The site on this 7,8-dihydroneopterin aldolase from Armatimonadota poses a mixed chemical problem: a proline-rich loop, a short stretch of helix and scattered charges offer greasy patches and polar groups side by side. Our 63-residue minibinder meets them with two helices. All structures here, and all changes in binding, come from computation rather than measurement.

Target: MAIVFVKGLRAFGRHGVTEQERVAGCDLVVDLELLTPDESASTDEIEHTADYGVAARIAQEVIEGTSAATVEWLAGEIGRRVLSQMPQVQQATVSVAKPTPPLPYDLDCVGATVRTAR

Starting binder: PSEPARKFLRSAAQLYAVLQAQAEGSEAAATPEELELWIQQYLRTFRAYLRDLRRRRRGGRHR

Folding the sequences together gives this model.
């Protein structure tokens, strides 16, 4: 098995439990790890490579096209769509982070990681 | 832009949107407590941005 990844994908969306948070909007940072069949690492052929561009598009579409209360839901939804649209992917590990949360702490980000498997 | 600059600009845009909703009297208006959180986030990112600018000036030239 090989892991194909996307790291640091930024997208803007209107997410949060409160209306003012949704009005404010947020940048989100997405990391993806896609567990794929071993053959993708043993040949240099396009049809054996997991398409990280498709996975990135799915993540961007979820963030830009939904309004969710939690980053956990966003991470889960991205994973579910990746598995639905990319049959070669056996497991999607999705992290969604907020770099500018409305919290009274000095921190780099908050977020959630969700693993979705077949 | 640098990561401190991105966070500063985003937090400024967030605070502006919250203040604009307040001025318009919308149902999305923040409580004083919620507004304080957005102000605190903005100030933290602004201070981090200033620190990064000062560090880059010292690292990039001599005085």
């Amino acid at each position: 098995m090989a892991i194909v990844f996307v790291k640091g994908l930024r997208a803007f969306g209107r997410h949060g439990v409160t209306e003012q948070e949704r009005v404010a909007g947020c940048d989100l940072v997405v990391d993806l790890e896609l567990l794929t069949p071993d053959e993708s690492a043993s040949t240099d052929e396009i049809e054996h490579t997991a398409d990280y561009g498709v996975a990135a598009r799915i993540a961007q579409e979820v963030i830009e096209g939904t309004s969710a209360a939690t980053v956990e839901w966003l991470a889960g939804e991205i994973g579910r769509r990746v598995l639905s649209q990319m049959p070669q992917v056996q497991q999607a590990t999705v992290s969604v982070a907020k770099p500018t949360p409305p919290l009274p702490y000095d921190l780099d980000c908050v977020g959630a990681t969700v693993r979705t498997a077949r | 832009p640098s990561e401190p600059a991105r966070k500063f600009l985003r937090s400024a845009a967030q605070l502006y949107a919250v203040l604009q909703a307040q001025a318009e009297g919308s149902e999305a208006a923040a409580t004083p407590e919620e507004l304080e959180l957005w102000i605190q986030q903005y100030l933290r990112t602004f201070r981090a941005y200033l620190r990064d600018l000062r560090r880059r000036r010292r690292g990039g030239r001599h005085r």

Each mutant is built on the incumbent, the best design so far, and compared with it. Substitutions are always in the binder, and the residues they contact belong to the target.

The first mutant is A17N/A23E/L50I. Of the old residues only Ala17, on helix 1, has a steady contact, against target Val23. The set is predicted to be harmless but no real help, so the incumbent stays. Asn17 shifts to target Ala24 and hydrogen-bonds to its backbone, perhaps trading one modest contact for another.

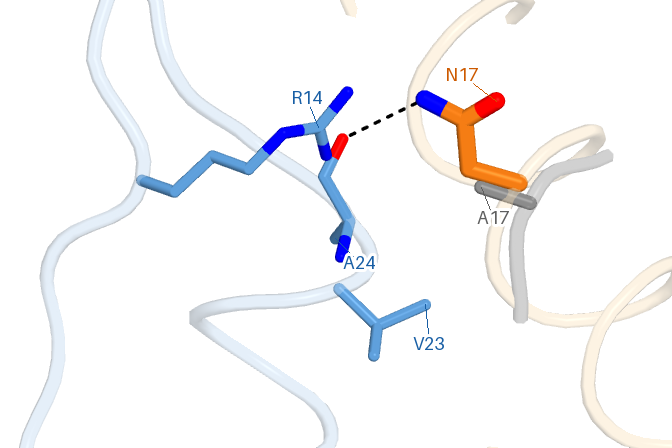
A17N near target Val23 and Ala24, with the old side chain gray, the new one orange and target residues blue. The close-ups each come from a single predicted structure, whose polar contacts are dashed; the discussion ignores those that don't recur across predictions.

K7F replaces a helix 1 lysine that lies against target Pro99 and Thr100 and hydrogen-bonds to the Asp108 backbone. The mutant comes out far behind in the prediction, with no reliable placement on the target. A rigid ring probably cannot stand in for a flexible chain ending in a hydrogen-bond donor.

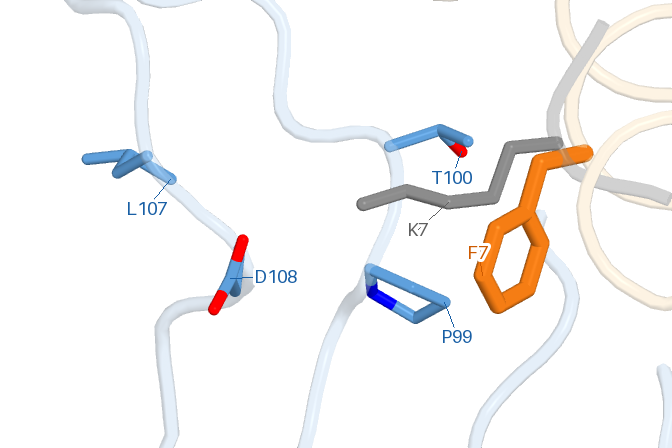
K7F with target Pro99, Thr100, Leu107 and Asp108.

A21L/A48R enlarges two alanines: Ala21 only grazes target Val23, and Ala48, on helix 2, has no steady partner. This is a better predicted binder and becomes the incumbent. Leu21 rests on target Gln20 and Val23, while Arg48 forms salt bridges with Asp106 and Asp108. Either added packing or matched charge could account for the gain.

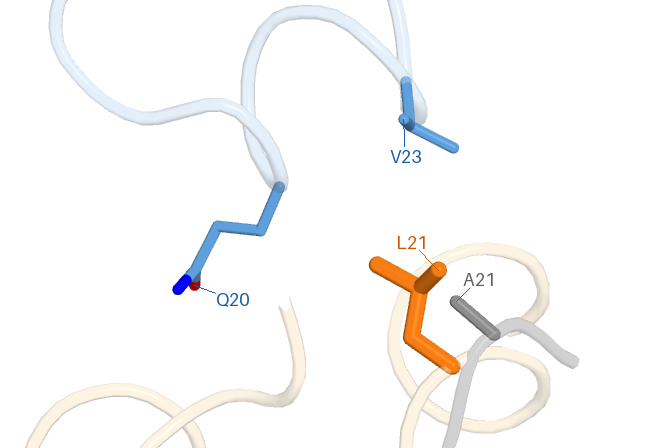
A21L with target Gln20 and Val23.

In R6K/K7N/Q14N, binder Arg6 sits against the like-charged target Arg10, Lys7 holds the proline-rich loop, and Gln14 touches Ala24 while hydrogen-bonding to Thr100 and the Gly25 backbone. The mutant comes out behind in the prediction. Lys6 stays on target Arg10, and Asn7 hydrogen-bonds to that arginine but loses Pro99 and Asp108. Asn14 keeps only Ala24. The asparagines look too short to reach the old partners.

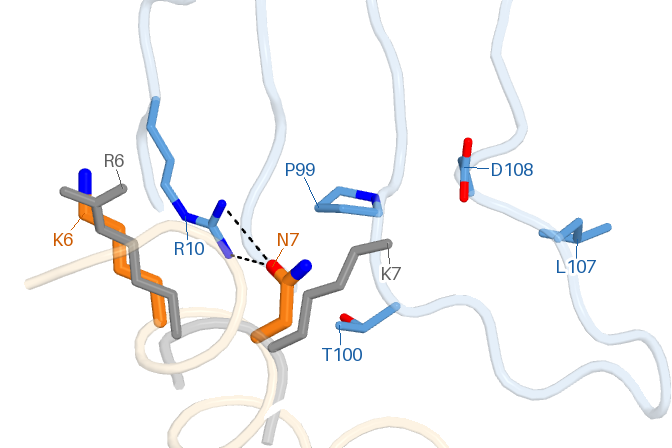
K7N and R6K with target Arg10, Pro99, Thr100 and Asp108.

Q41R changes a helix 2 glutamine that lies on target Thr100 and Pro101 and hydrogen-bonds to their backbones. The substitution is predicted to be very harmful. Arg41 keeps the packing and the bond to Pro101 but drops the one to Thr100, which seems too little to explain so large a loss.

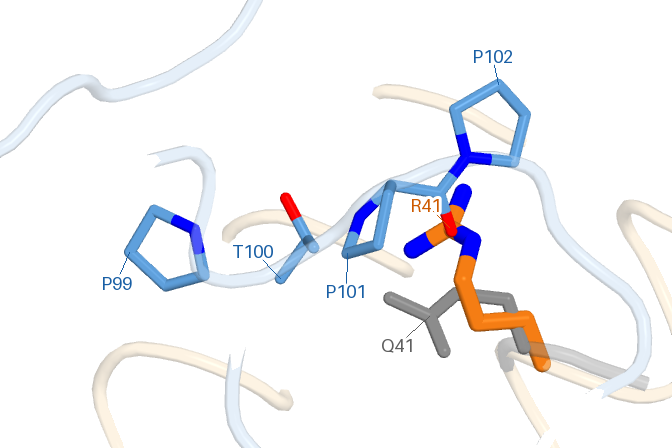
Q41R with target Thr100, Pro101 and Pro102.

R48N replaces the arginine paired with target Asp106 and Asp108. The prediction is essentially level, and the incumbent stays. Asn48 hardly reaches Asp106, so those salt bridges apparently contribute little, and Leu21 becomes the likelier source of the earlier gain.

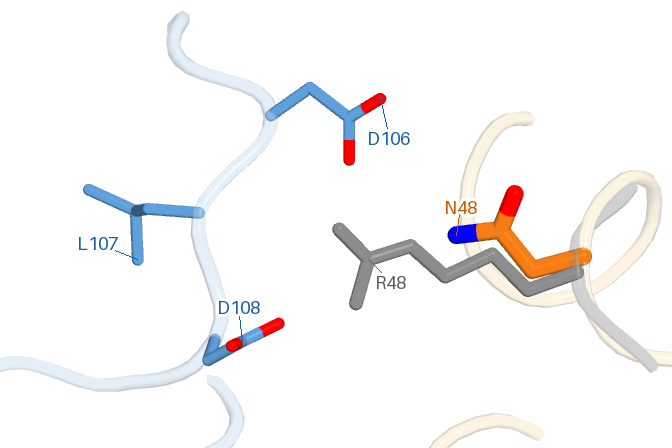
R48N with target Asp106, Leu107 and Asp108.

A28G/E34A/R48L alters Ala28, which touches target Glu19 from the loop between the helices, Glu34, which hydrogen-bonds to Gln20, and the salt-bridging Arg48. The result is a poorer predicted binder. Gly28 makes a backbone hydrogen bond to Gln20, but Ala34 and Leu48 find no steady partners. Lost polar contacts or a floppier loop could be responsible.

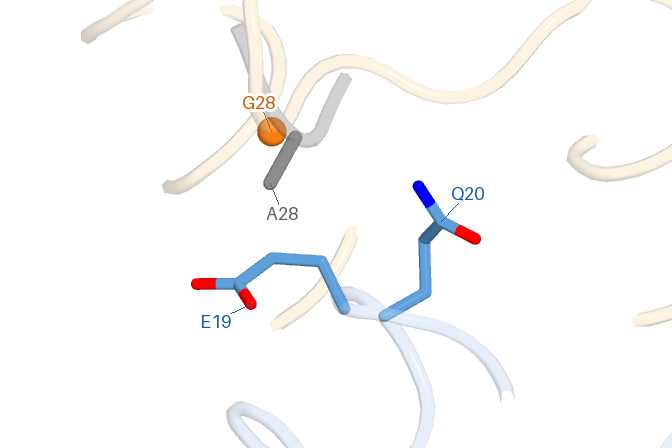
A28G with target Glu19 and Gln20.

R44I replaces a helix 2 arginine that lies along target Tyr105 and Asp106 and hydrogen-bonds to the backbones of Leu103 and Tyr105. The mutant comes out ahead in the prediction and takes over as incumbent. Ile44 gives up those bonds but covers Pro104 as well as Tyr105 and Asp106, and binder Lys7 gains backbone bonds to target Pro99 and Leu107. A compact hydrophobe seems to fit this part of the loop more snugly.

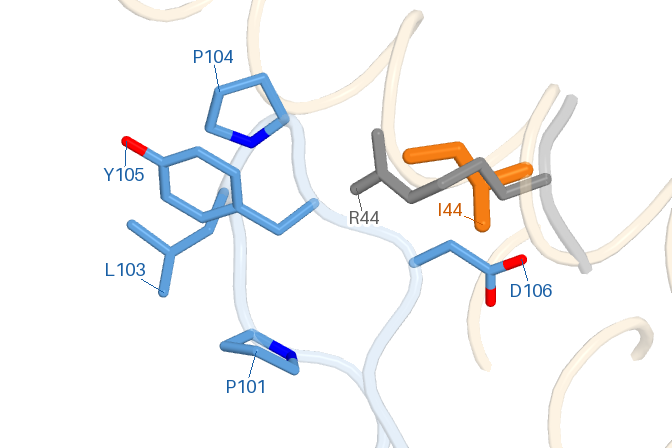
R44I with target Leu103, Pro104, Tyr105 and Asp106.

R10L/L21W/W38T/R48H changes Leu21 and Arg48 along with binder Arg10, which lies on target Phe12 and Thr100 and pairs with Asp27, and Trp38, which covers Glu21 and Pro102. This is a much poorer predicted binder, and its docking is uncertain. Losing both the Asp27 salt bridge and a large ring is a plausible cause, though the effects cannot be separated.

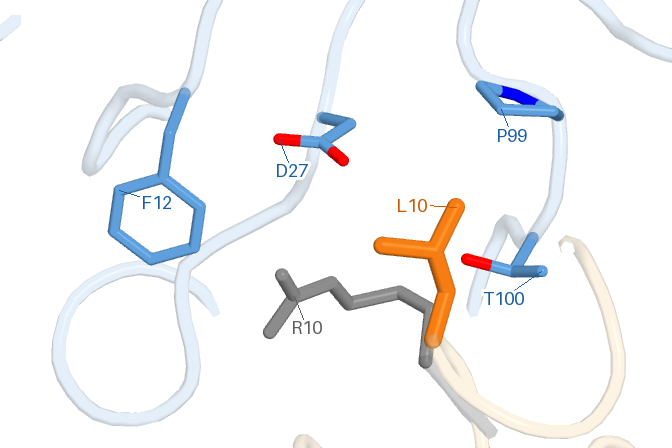
R10L with target Phe12, Asp27, Pro99 and Thr100.

Q14V/L21P/E34D involves Gln14, linking target Gly25 and Thr100, and Leu21 and Glu34, both touching Gln20. The combination is predicted to be very harmful, leaving no dependable binding mode. Valine's side chain cannot hydrogen-bond, proline tends to break a helix, and aspartate has less reach, so there are several suspects.

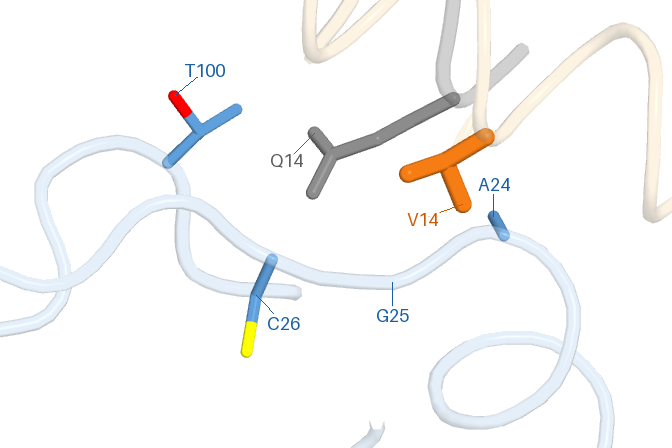
Q14V with target Ala24, Gly25, Cys26 and Thr100.

Among the residues replaced in P1Q/A17I/R54E, only Ala17 has a steady contact, now with target Ala24. The set is predicted to be helpful, and all three are carried forward. Ile17 spans target Val23 and Ala24, while Gln1 and Glu54 stay clear of the interface. Fuller coverage of that nonpolar patch is the natural reading, although no mutant isolates it.

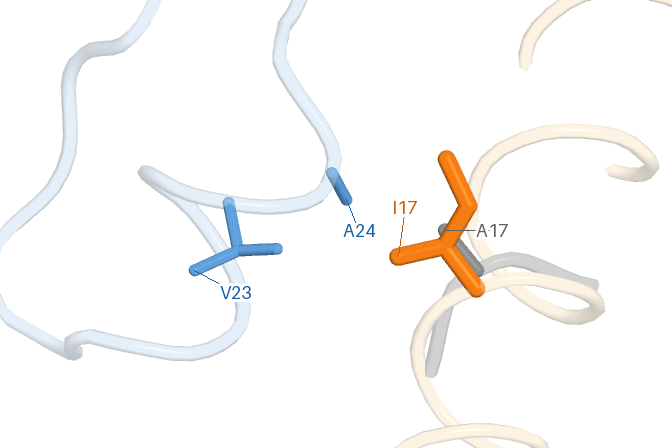
A17I with target Val23 and Ala24.

Q41R is tried on this incumbent, where Gln41 lies on target Thr100 and Pro101 without steady hydrogen bonds. It comes out behind in the prediction. Arg41 bonds to the backbones of Pro101, Leu103 and Tyr105, taking up partners once held by binder Arg44. However, Lys7 loses its bond to target Leu107, and binder Arg51 its salt bridge with Asp106, which may outweigh the gains.

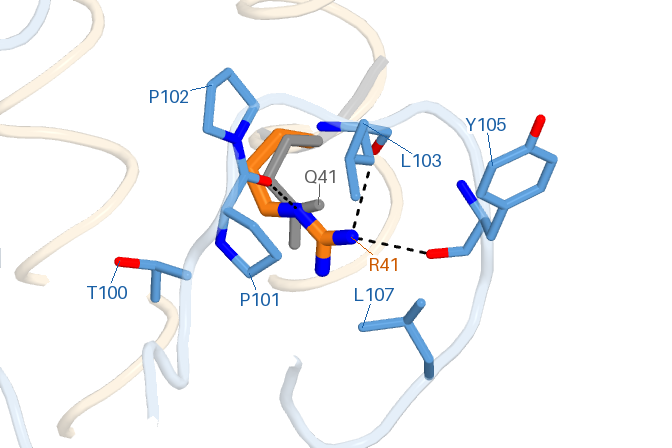
Q41R with target Thr100, Pro101, Leu103 and Tyr105.

Q22N/I39R/Q40A/Q41R combines that substitution with changes at Gln40, which touches target Pro104, and at Gln22 and Ile39, which have no steady partners. The mutant is a better predicted binder and the new incumbent. Arg41 makes the same backbone bonds and Ala40 still touches Pro104. Binder Ser11 now meets target Thr100, and Arg47 replaces Arg51 at Asp106. Since Q41R alone is unfavorable, its companions evidently matter, though the contacts do not reveal which or how.

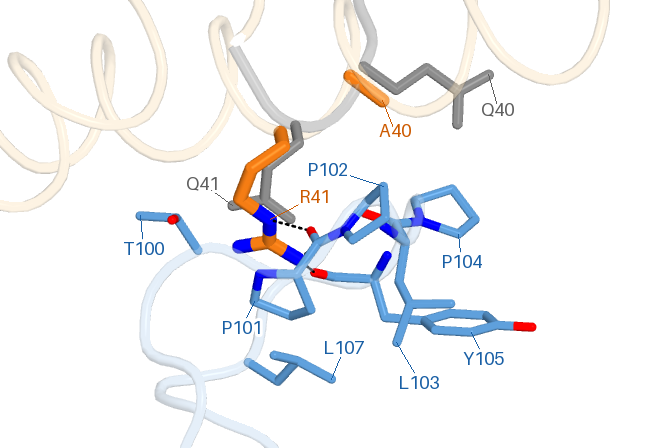
Q41R and Q40A with target Pro101, Leu103, Pro104 and Tyr105.

V18R/L21I/R48E alters Val18, on target Gln20, its neighbor Leu21, on Gln20 and Val23, and Arg48, at the aspartate pair. In the prediction it falls far behind, without a convincing docked position. Glu48 would face two like charges, probably costlier than simply losing salt bridges, and the helix 1 changes may also spoil packing.

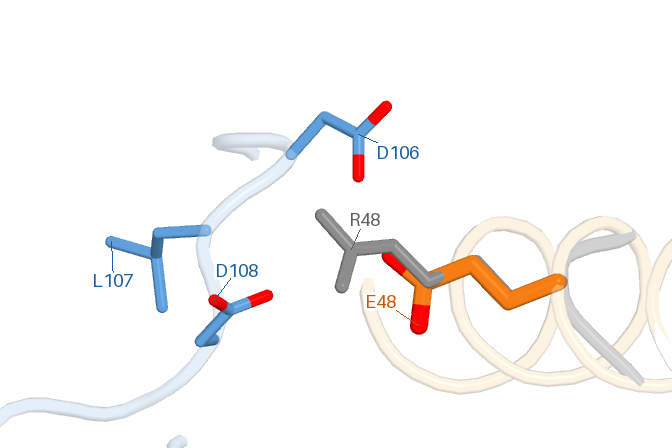
R48E, laid onto the incumbent's pose, with target Asp106 and Asp108.

A30F/R41K changes Ala30, a loop residue touching target Gln20, and Arg41, with its bonds to the proline-rich loop. A much poorer predicted binder results. Phe30 still touches Gln20, but binder Val18 and Leu21 lose it, and Lys41 engages only Thr100. Lysine probably cannot span the backbone as a guanidinium does, and the new ring may crowd its neighbors.

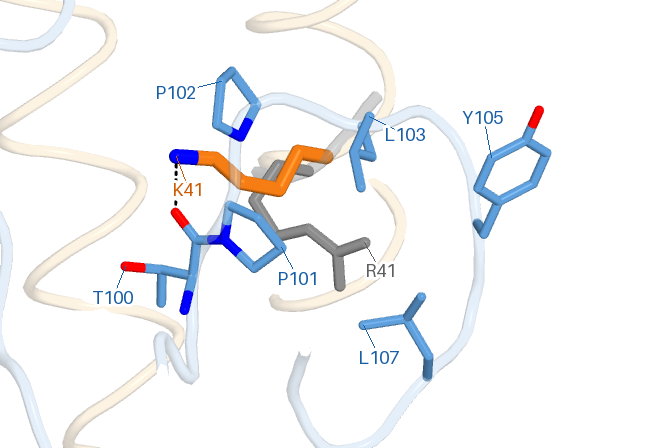
R41K with target Thr100, Pro101, Leu103 and Tyr105.

R10K/L37K/R48Q replaces binder Arg10, paired with target Asp27, Leu37, lying on Pro102 and Pro104, and the salt-bridging Arg48. The set is predicted to be strongly harmful, and no trustworthy complex emerges. Since position 48 tolerated a neutral amide before, suspicion falls on putting charge against the prolines or losing arginine's flat head beside Phe12.

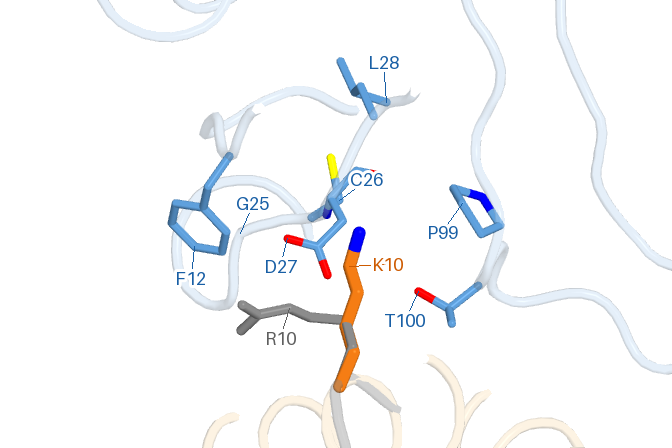
R10K, laid onto the incumbent's pose, with target Phe12, Asp27 and Thr100.

I17L/A28N/W38L/R48N acts on Ile17 at target Val23 and Ala24, Ala28 at Glu19, Trp38 at Glu21 and Pro102, and Arg48 at the aspartates. The mutant comes out far behind in the prediction. Leu17 and Asn28 keep the old partners, Asn28 adds a backbone bond to Gln20, and Asn48 hydrogen-bonds to Asp106. Leu38, however, only brushes Pro102, making the missing indole the leading suspect.

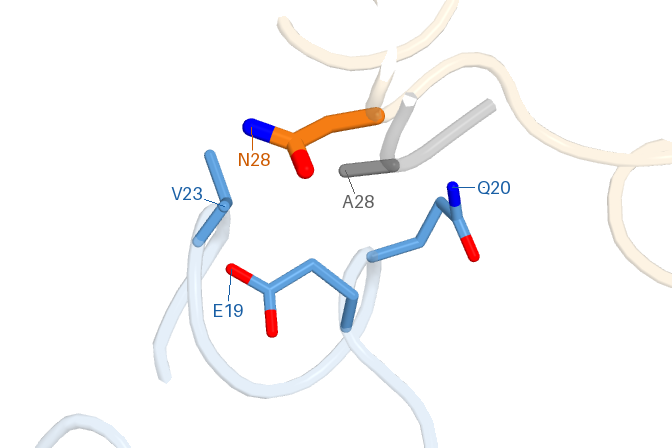
A28N with target Glu19, Gln20 and Val23.

L21E/E34G/R41L/I44D changes Leu21 and Glu34, around target Gln20, and Arg41 and Ile44, along the proline-rich loop. It is a far poorer predicted binder with no well-defined position on the target. Carboxylates replace hydrophobes, one of them near Asp106, and Leu41 has no side-chain donors; any of these could contribute.

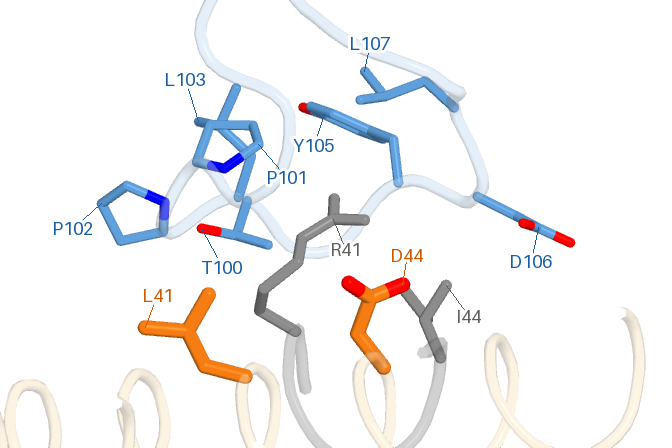
R41L and I44D, laid onto the incumbent's pose, with target Pro101, Leu103, Tyr105 and Asp106.

R6E/K7V reverses the charge of Arg6, beside target Arg10, and shortens Lys7, which reaches Pro99, Thr100 and the Asp108 backbone. The pair is predicted to be very harmful. Glu6 finds no steady partner despite its complementary charge, Val7 scarcely meets Thr100, and binder Glu3 loses its salt bridge with target Arg10. As with the other replacements at position 7, the loss of lysine's reach and amino group is a likely factor.

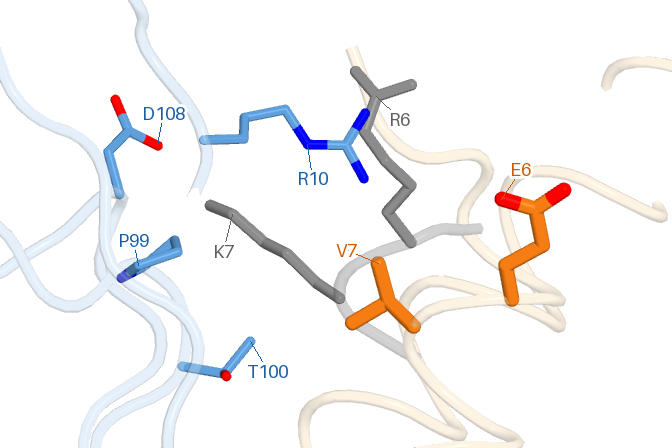
K7V and R6E with target Arg10, Pro99, Thr100 and Asp108.

The best design overall is the incumbent established by Q22N/I39R/Q40A/Q41R, which also carries A21L/A48R, R44I and P1Q/A17I/R54E. It is a far better predicted binder than the start, with a confidently modelled interface.

Final binder: QSEPARKFLRSAAQLYIVLQLNAEGSEAAATPEELELWRARYLITFRRYLRDLERRRRGGRHR

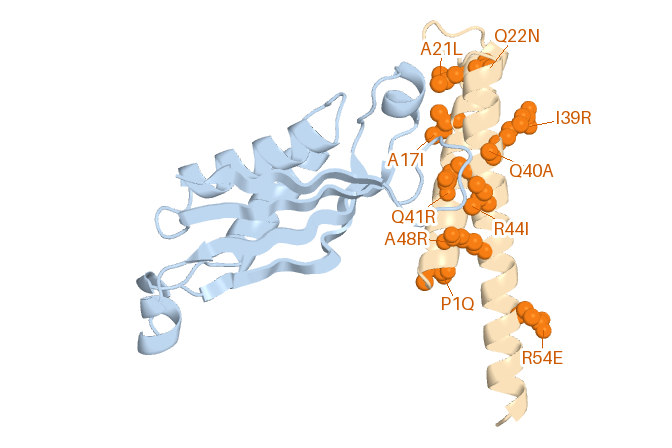
The final complex, with the target pale blue, the binder pale orange and side chains that differ from the start as orange spheres.

On this target, the predictions favor nonpolar coverage of both the short helix and the proline-rich loop. Binder Ile17 and Leu21 cover target Val23 and its neighbors, while Leu37, Trp38 and Ile44 lie along the stretch from Pro102 to Asp106. They also favor long polar side chains on helix 1: Lys7 reaching the target's Asp108 backbone, Arg10 pairing with Asp27, and Gln14 linking Gly25 and Thr100. Only positions 7 and 44 among these were tested singly, so the rest are less certain.

Arginine at binder position 41 can bond along the target backbone, but is favored only with its accompanying substitutions. Position 48 accepts arginine or asparagine, so a visible salt bridge need not improve predicted binding. The changes to avoid appear to be replacing Lys7, shrinking Gln14 or Trp38, putting charge or proline into the hydrophobic contacts, and placing acids opposite target Asp106 and Asp108.